Client: Which surface of the target does this minibinder cover? The target is the TRAM domain of Acinetobacter baumannii RimO, the ribosomal protein uS12 methylthiotransferase.

Target: QKRIGQTMTVLVDSLEDEYPVAVARSYADAPEIDGNVFVEDIDKSTIQPGDMLEVEITDADEYDLFAKLIK

Starting binder: SPEERLRRATERLLAATEAFLEANGPTIDRIIEVLGDEYLRRFNNKVKRLYKEVRDAKEIDEAKVKEFSIAFKLLKHLFKKGVEKMNQ

A model of the two together, with the target as the first chain:
């Protein structure tokens, strides 16, 4: 995956209780991404399941992406 | 069938987790001890607990398997970051 640095829109599925991360998935017209997009360092008090976020990809593994919220 | 696909996915997840912990457990323990990495400690414990719960369950609970899968993915991520810090 050569996606580090790219931006995308994600849909939040859930929030992790024990780490400041949102568990999200790619939203419409995104490249063929089947896995999760983990949006790190989020303020859980301002994000909830069903929200759509603009994020920048910071890391990837075989199936999943890691990202940060765009200001 | 959906039921068979869930069973096979669960079996693969259990096997992958077991292999990961066997290969990396001592290194995880060392990172936690040396760096005091509290998030890595929490997820190491959470994954071990969820592994046992899913392995020993009489019936497959899809929600529990998903929770386990996410926890394992985060453990691997935190481990990777911990290794990077150790090499600095």
């Amino acid at each position: 995956q050569k996606r580090i640095g790219q931006t995308m829109t994600v849909l939040v599925d859930s929030l992790e209780d024990e780490y400041p991360v949102a568990v999200a998935r790619s939203y419409a017209d995104a490249p063929e991404i089947d896995g999760n997009v983990f949006v790190e360092d989020i303020d859980k008090s301002t994000i909830q399941p069903g929200d759509m976020l603009e994020v920048e990809i910071t890391d990837a593994d075989e199936y999943d992406l890691f990202a940060k919220l765009i200001k | 069938s959906p039921e068979e696909r869930l069973r096979r996915a669960t079996e693969r997840l259990l096997a992958a987790t077991e292999a990961f912990l066997e290969a990396n457990g001592p290194t995880i323990d060392r990172i936690i001890e040396v760096l005091g990495d509290e998030y890595l400690r929490r997820f190491n414990n959470k994954v071990k607990r969820l592994y046992k719960e899913v392995r020993d369950a009489k019936e497959i609970d899809e929600a529990k398997v998903k929770e386990f899968s996410i926890a394992f993915k985060l453990l691997k991520h935190l481990f990777k970051k911990g290794v990077e810090k150790m090499n600095q």

Consultant: It covers strands bearing V21, V23, F38 and F66, a loop carrying Y19 and P20, and nearby acidic residues, using its second and third helices. All structures and effects here are computed predictions, and real binding may differ.

Client: The first design has F to M at position 43, where the helix 2 phenylalanine touches target E16, E18 and Y19. Is predicted binding up, down or flat?

Consultant: Up sharply, making this the parent sequence. Methionine keeps those partners, while binder R42 and K46 add contacts with that loop. A flexible side chain may fit there better than a rigid ring.

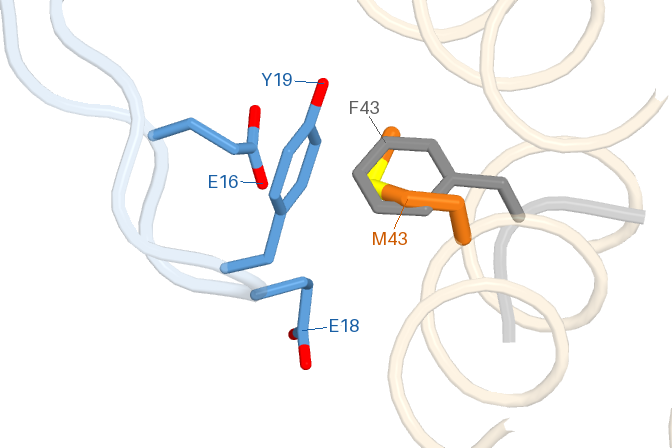
F to M at position 43, old side chain gray and new orange, with target E16, E18 and Y19 in blue. Only one of the repeated predictions is pictured each time, with dashes for its possible hydrogen bonds; the text follows the consensus of the predictions, so the two can differ.

Client: What is the verdict on L to H at position 78, in helix 3, where leucine rests against target Y19?

Consultant: Strongly detrimental, as predicted. Histidine hydrogen-bonds to target E40 instead, and binder M43 loses target E16 and E18. New salt bridges elsewhere apparently cannot replace that packing.

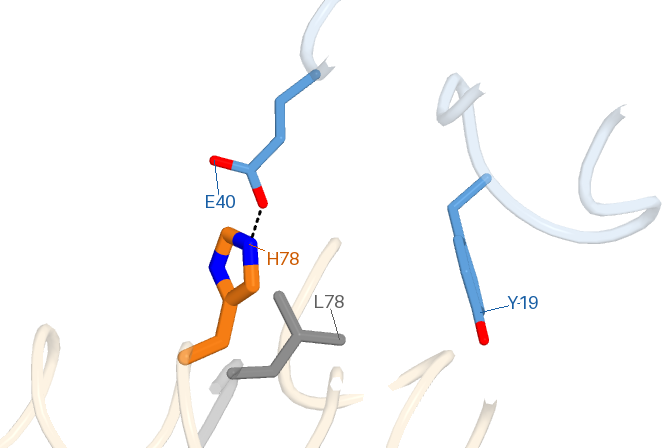
L to H at position 78, with target Y19 and E40.

Client: Gain, loss or no change from E to K at position 18, K to D at position 58 and L to I at position 74? Only the leucine contacts the target, now at E16, Y19 and F38.

Consultant: A predicted gain, and all three enter the parent sequence. Isoleucine keeps the same partners, so the contacts don't explain the improvement or single out a substitution.

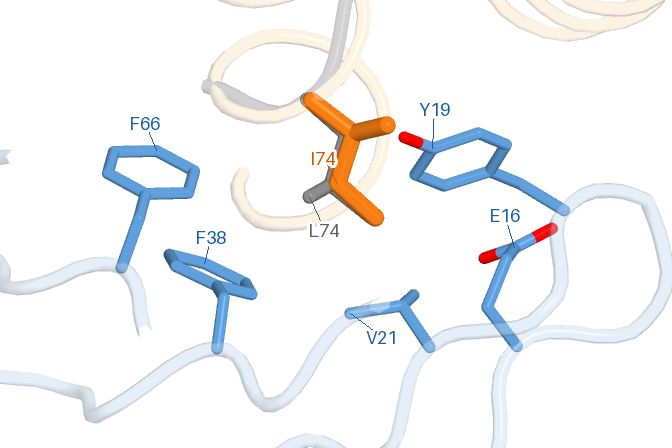
L to I at position 74, with target E16, Y19 and F38.

Client: Does binding get worse or better with H to Y at position 77, L to N at position 78 and K to H at position 81? On the target, the histidine meets E40 and F66, the leucine Y19 and the lysine D59.

Consultant: Much worse is the expectation. Y77 loses the hydrogen bond to target E40, N78 sets a polar amide against Y19, and H81 only grazes D59, losing the salt bridge. Any of these could contribute.

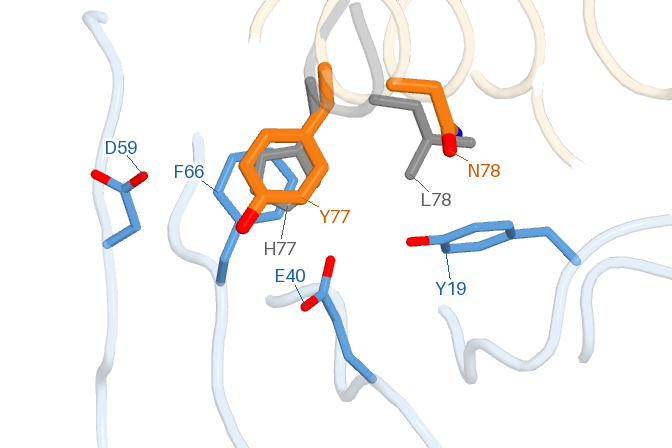
H to Y at position 77 and L to N at position 78, with target Y19, E40 and F66.

Client: And H to Y at position 77 alone, replacing the histidine that hydrogen-bonds to target E40: up, down or flat?

Consultant: Flat in the prediction, so histidine stays. Here tyrosine keeps that bond and target F66, and reaches D59. This suggests the previous loss involves the other substitutions.

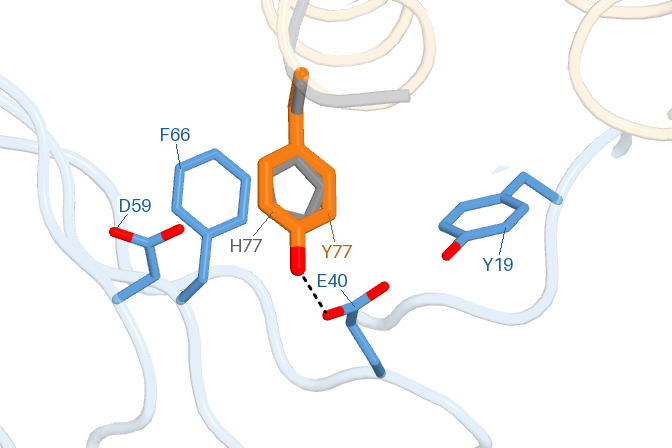
H to Y at position 77, with target E40, D59 and F66.

Client: Your verdict on M to K at position 43, where methionine lies against target E16, E18 and Y19?

Consultant: Predicted to be very detrimental. Lysine forms a salt bridge with target E16 and a hydrogen bond to the D17 backbone, but gives up methionine's packing. Although acidic, this loop seems to favor nonpolar contact here.

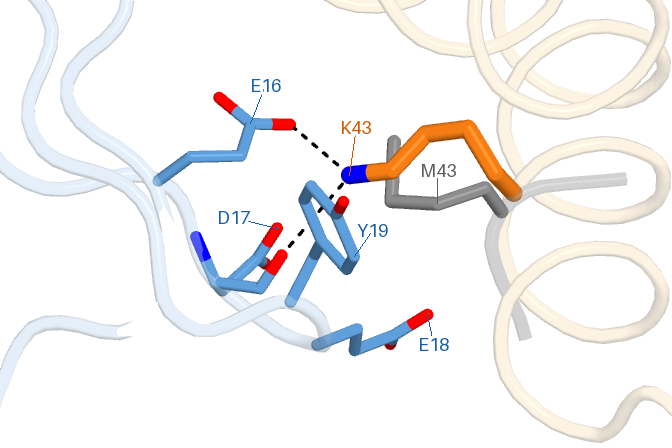
M to K at position 43, with target E16, D17, E18 and Y19.

Client: Gain, loss or no change from Y to D at position 39, K to V at position 64 and I to V at position 74? Tyrosine touches target Y19 and P20, isoleucine E16, Y19 and F38, and lysine nothing consistently.

Consultant: A computed loss. D39 no longer reaches target P20, nor V74 target E16, and binder E67 sits near the like-charged target D17. Reduced packing and repulsion may both matter.

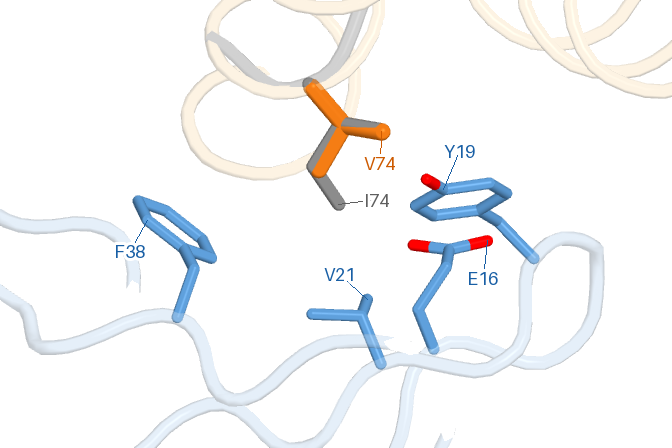
I to V at position 74, with target E16, Y19 and F38.

Client: Is binding worse or better with just Y to V at position 39, replacing the ring against target Y19 and P20?

Consultant: Far worse, by the prediction. Valine retains target Y19 but misses P20, probably because it is too short to span both.

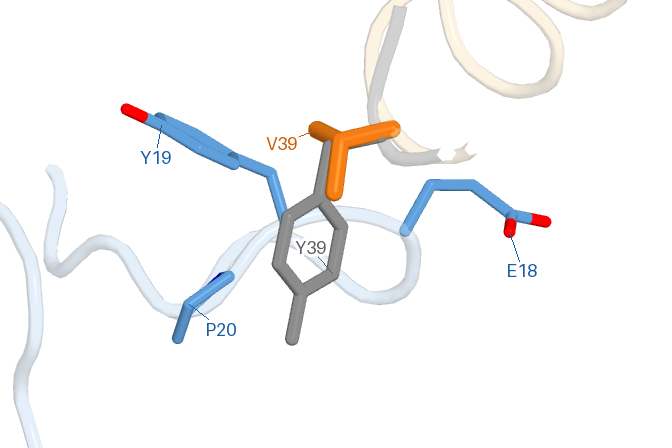
Y to V at position 39, with target E18, Y19 and P20.

Client: Up, down or flat after K to Y at position 66, where the binder's lysine has no lasting target contact?

Consultant: Modelled binding is flat. Tyrosine only brushes target D13, V23 and N36, presumably too lightly to help, and is not kept.

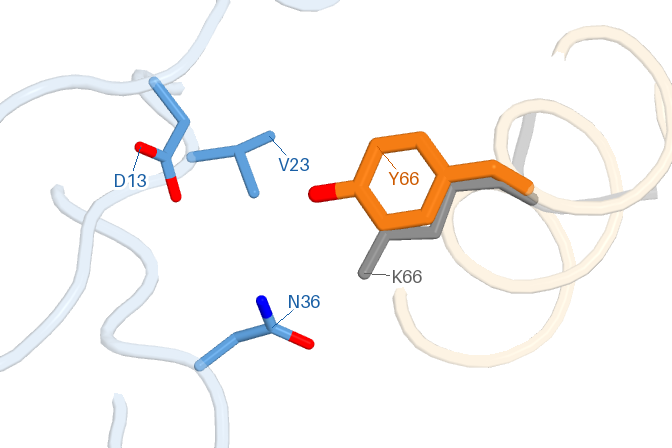
K to Y at position 66, with target D13, V23 and N36.

Client: What is the verdict on D to K at position 58, reverting a loop residue away from the target?

Consultant: Neutral, as computed, so aspartate stays. Lysine makes no contact either, suggesting the earlier gain owes more to binder position 18 or 74.

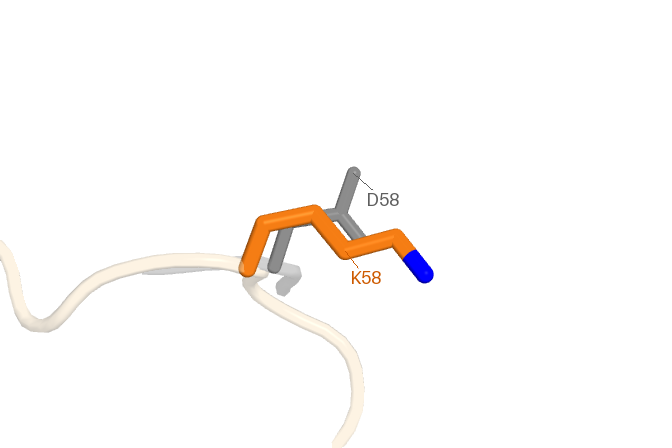
D to K at position 58, with no target residue close enough to draw.

Client: Gain, loss or no change from I to F at position 70, where isoleucine leans on target V23?

Consultant: No change is expected, and isoleucine remains. Phenylalanine adds target N36 and F38, but binder E67 approaches target D17, so repulsion might offset the extra contact.

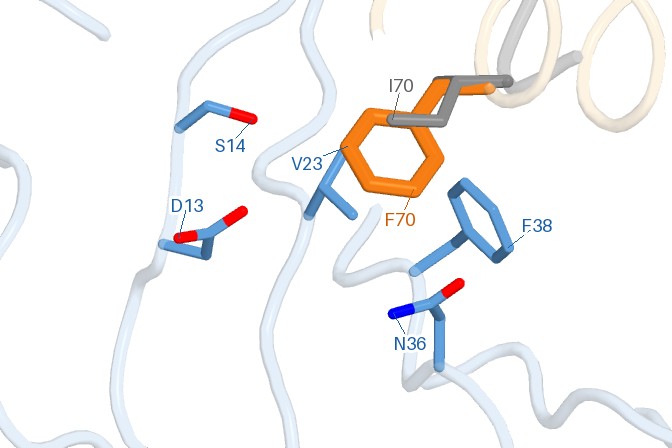
I to F at position 70, with target V23, N36 and F38.

Client: Is binding worse or better with E to K at position 53, K to R at position 80 and V to I at position 83? Only K80 engages the target, pairing with D59.

Consultant: Most likely neither, by the prediction, so the parent sequence stands. Arginine preserves the positive charge and salt bridge, while the other two stay off the interface.

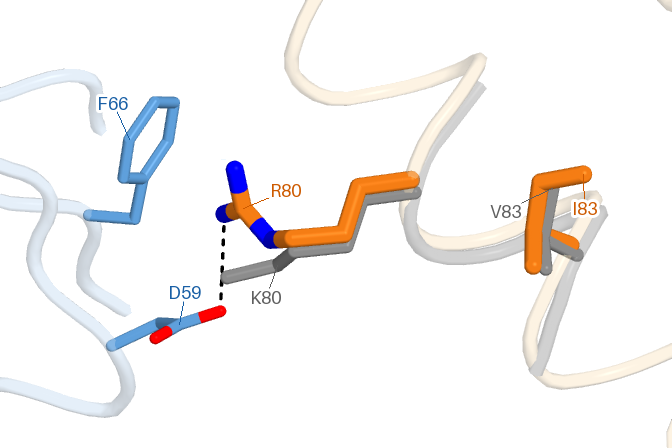
K to R at position 80 and V to I at position 83, with target D59 and F66.

Client: Up, down or flat after I to K at position 74 and K to H at positions 80 and 81? Isoleucine meets target E16, Y19 and F38, and both lysines pair with D59.

Consultant: Predicted binding is far down, with no reliable placement of the binder. Plausibly, burying a charge among aromatic rings is costly, and mostly neutral histidines replace the lysines poorly.

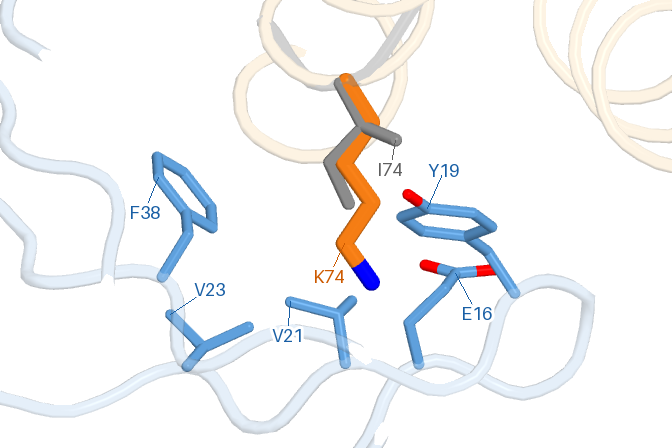
I to K at position 74, overlaid on the parent sequence's pose, with target E16, Y19 and F38.

Client: Your verdict on H to A at position 77, removing the ring that meets target E40 and F66?

Consultant: Detrimental, as modelled. Alanine still touches F66 but cannot hydrogen-bond to E40. That is the likely cost, even though binder K81 picks up a salt bridge to E40.

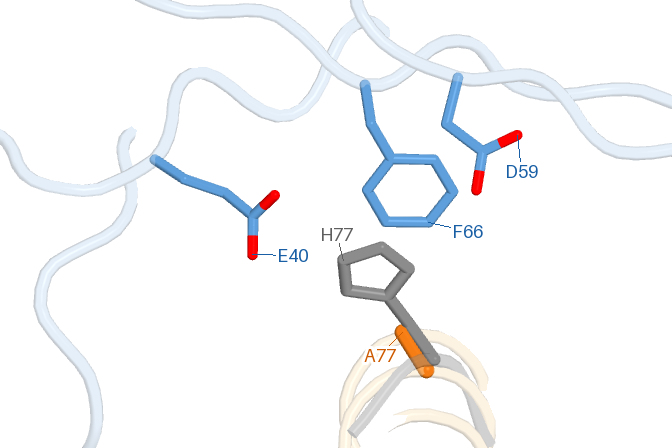
H to A at position 77, with target E40, D59 and F66.

Client: Gain, loss or no change from T to V at position 17, in helix 1, where threonine has no target partner?

Consultant: No predicted change. Valine is likewise off the interface and is not carried forward.

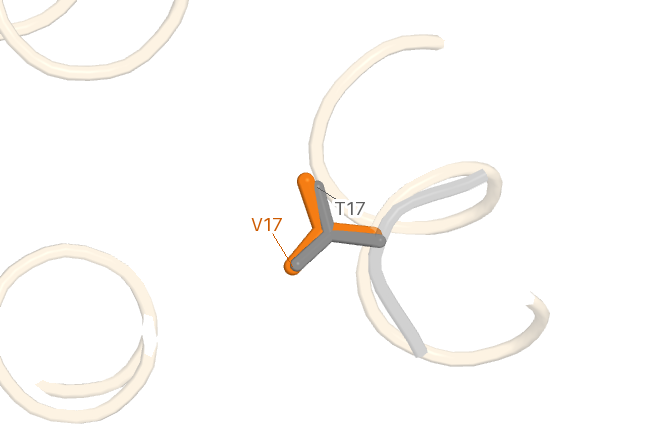
T to V at position 17, with no target residue close enough to draw.

Client: Is binding worse or better with Y to D at position 39, I to V at position 74 and N to L at position 87? Tyrosine covers target Y19 and P20, isoleucine E16, Y19 and F38, and asparagine nothing steadily.

Consultant: Expected to be much worse. Contacts with target P20 and E16 again disappear, a probable cause. L87 has no partner, so the contacts don't explain why this drop exceeds that of the similar earlier design.

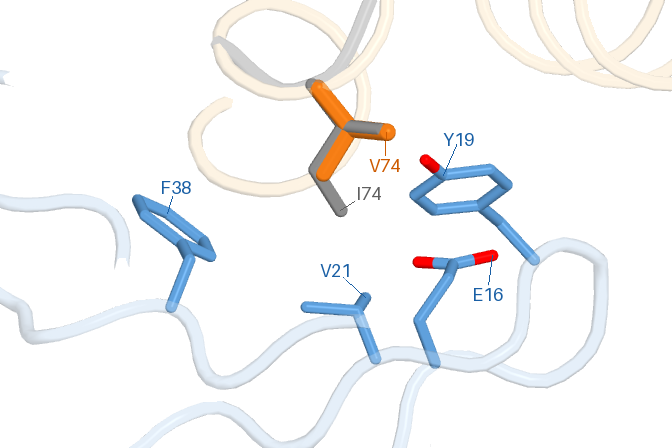
I to V at position 74, with target E16, Y19, V21 and F38.

Client: Up, down or flat after K to R at position 46, K to M at position 73 and H to D at position 77? K46 pairs with target E16 and touches E18, K73 pairs with D64 and touches F38, and H77 meets E40 and F66.

Consultant: Steeply down in the prediction, with no dependable binding arrangement. Removing a positive charge and adding a negative one probably suits this acidic surface badly, though no single substitution can be blamed.

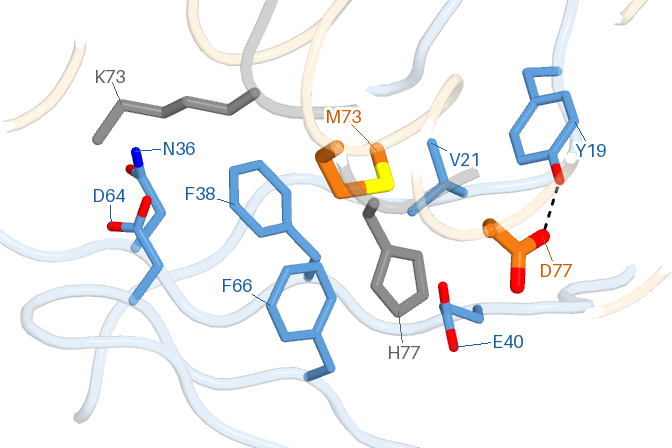
K to M at position 73 and H to D at position 77, with target F38, E40, D64 and F66.

Client: Which design is best overall?

Consultant: The one combining E to K at position 18, F to M at position 43, K to D at position 58 and L to I at position 74. Its interface is confidently modelled, and its predicted binding is far better than the starting binder's.

Final binder: SPEERLRRATERLLAATKAFLEANGPTIDRIIEVLGDEYLRRMNNKVKRLYKEVRDADEIDEAKVKEFSIAFKILKHLFKKGVEKMNQ

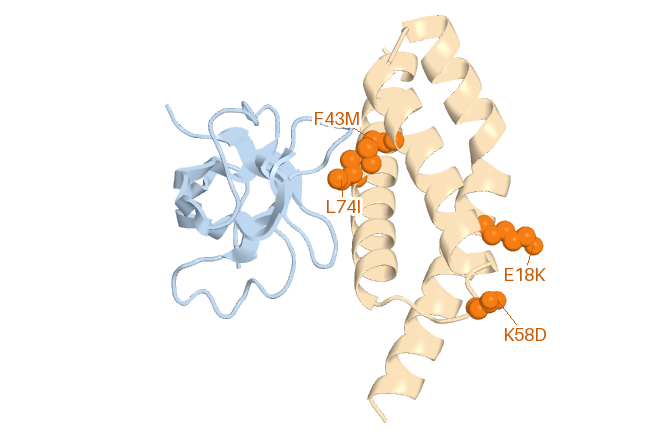
The final complex, target pale blue and binder pale orange, with substituted side chains as orange spheres.

Client: What does this target want from a binder?

Consultant: The predictions favor nonpolar packing around target Y19: a large ring at binder position 39 that also reaches P20, flexible methionine at 43, and aliphatic residues at 74 and 78. At 70, isoleucine or phenylalanine covers target V23.

They also favor a hydrogen-bonding ring, histidine or tyrosine, at 77 for target E40. The best design keeps positive charges at 46, 73, 80 and 81, facing target E16, D64 and D59, though their individual worth is unresolved. The predictions argue against shortening 39, making 43, 74 or 78 polar, and putting alanine or an acid at 77. New salt bridges do not appear to repay lost packing.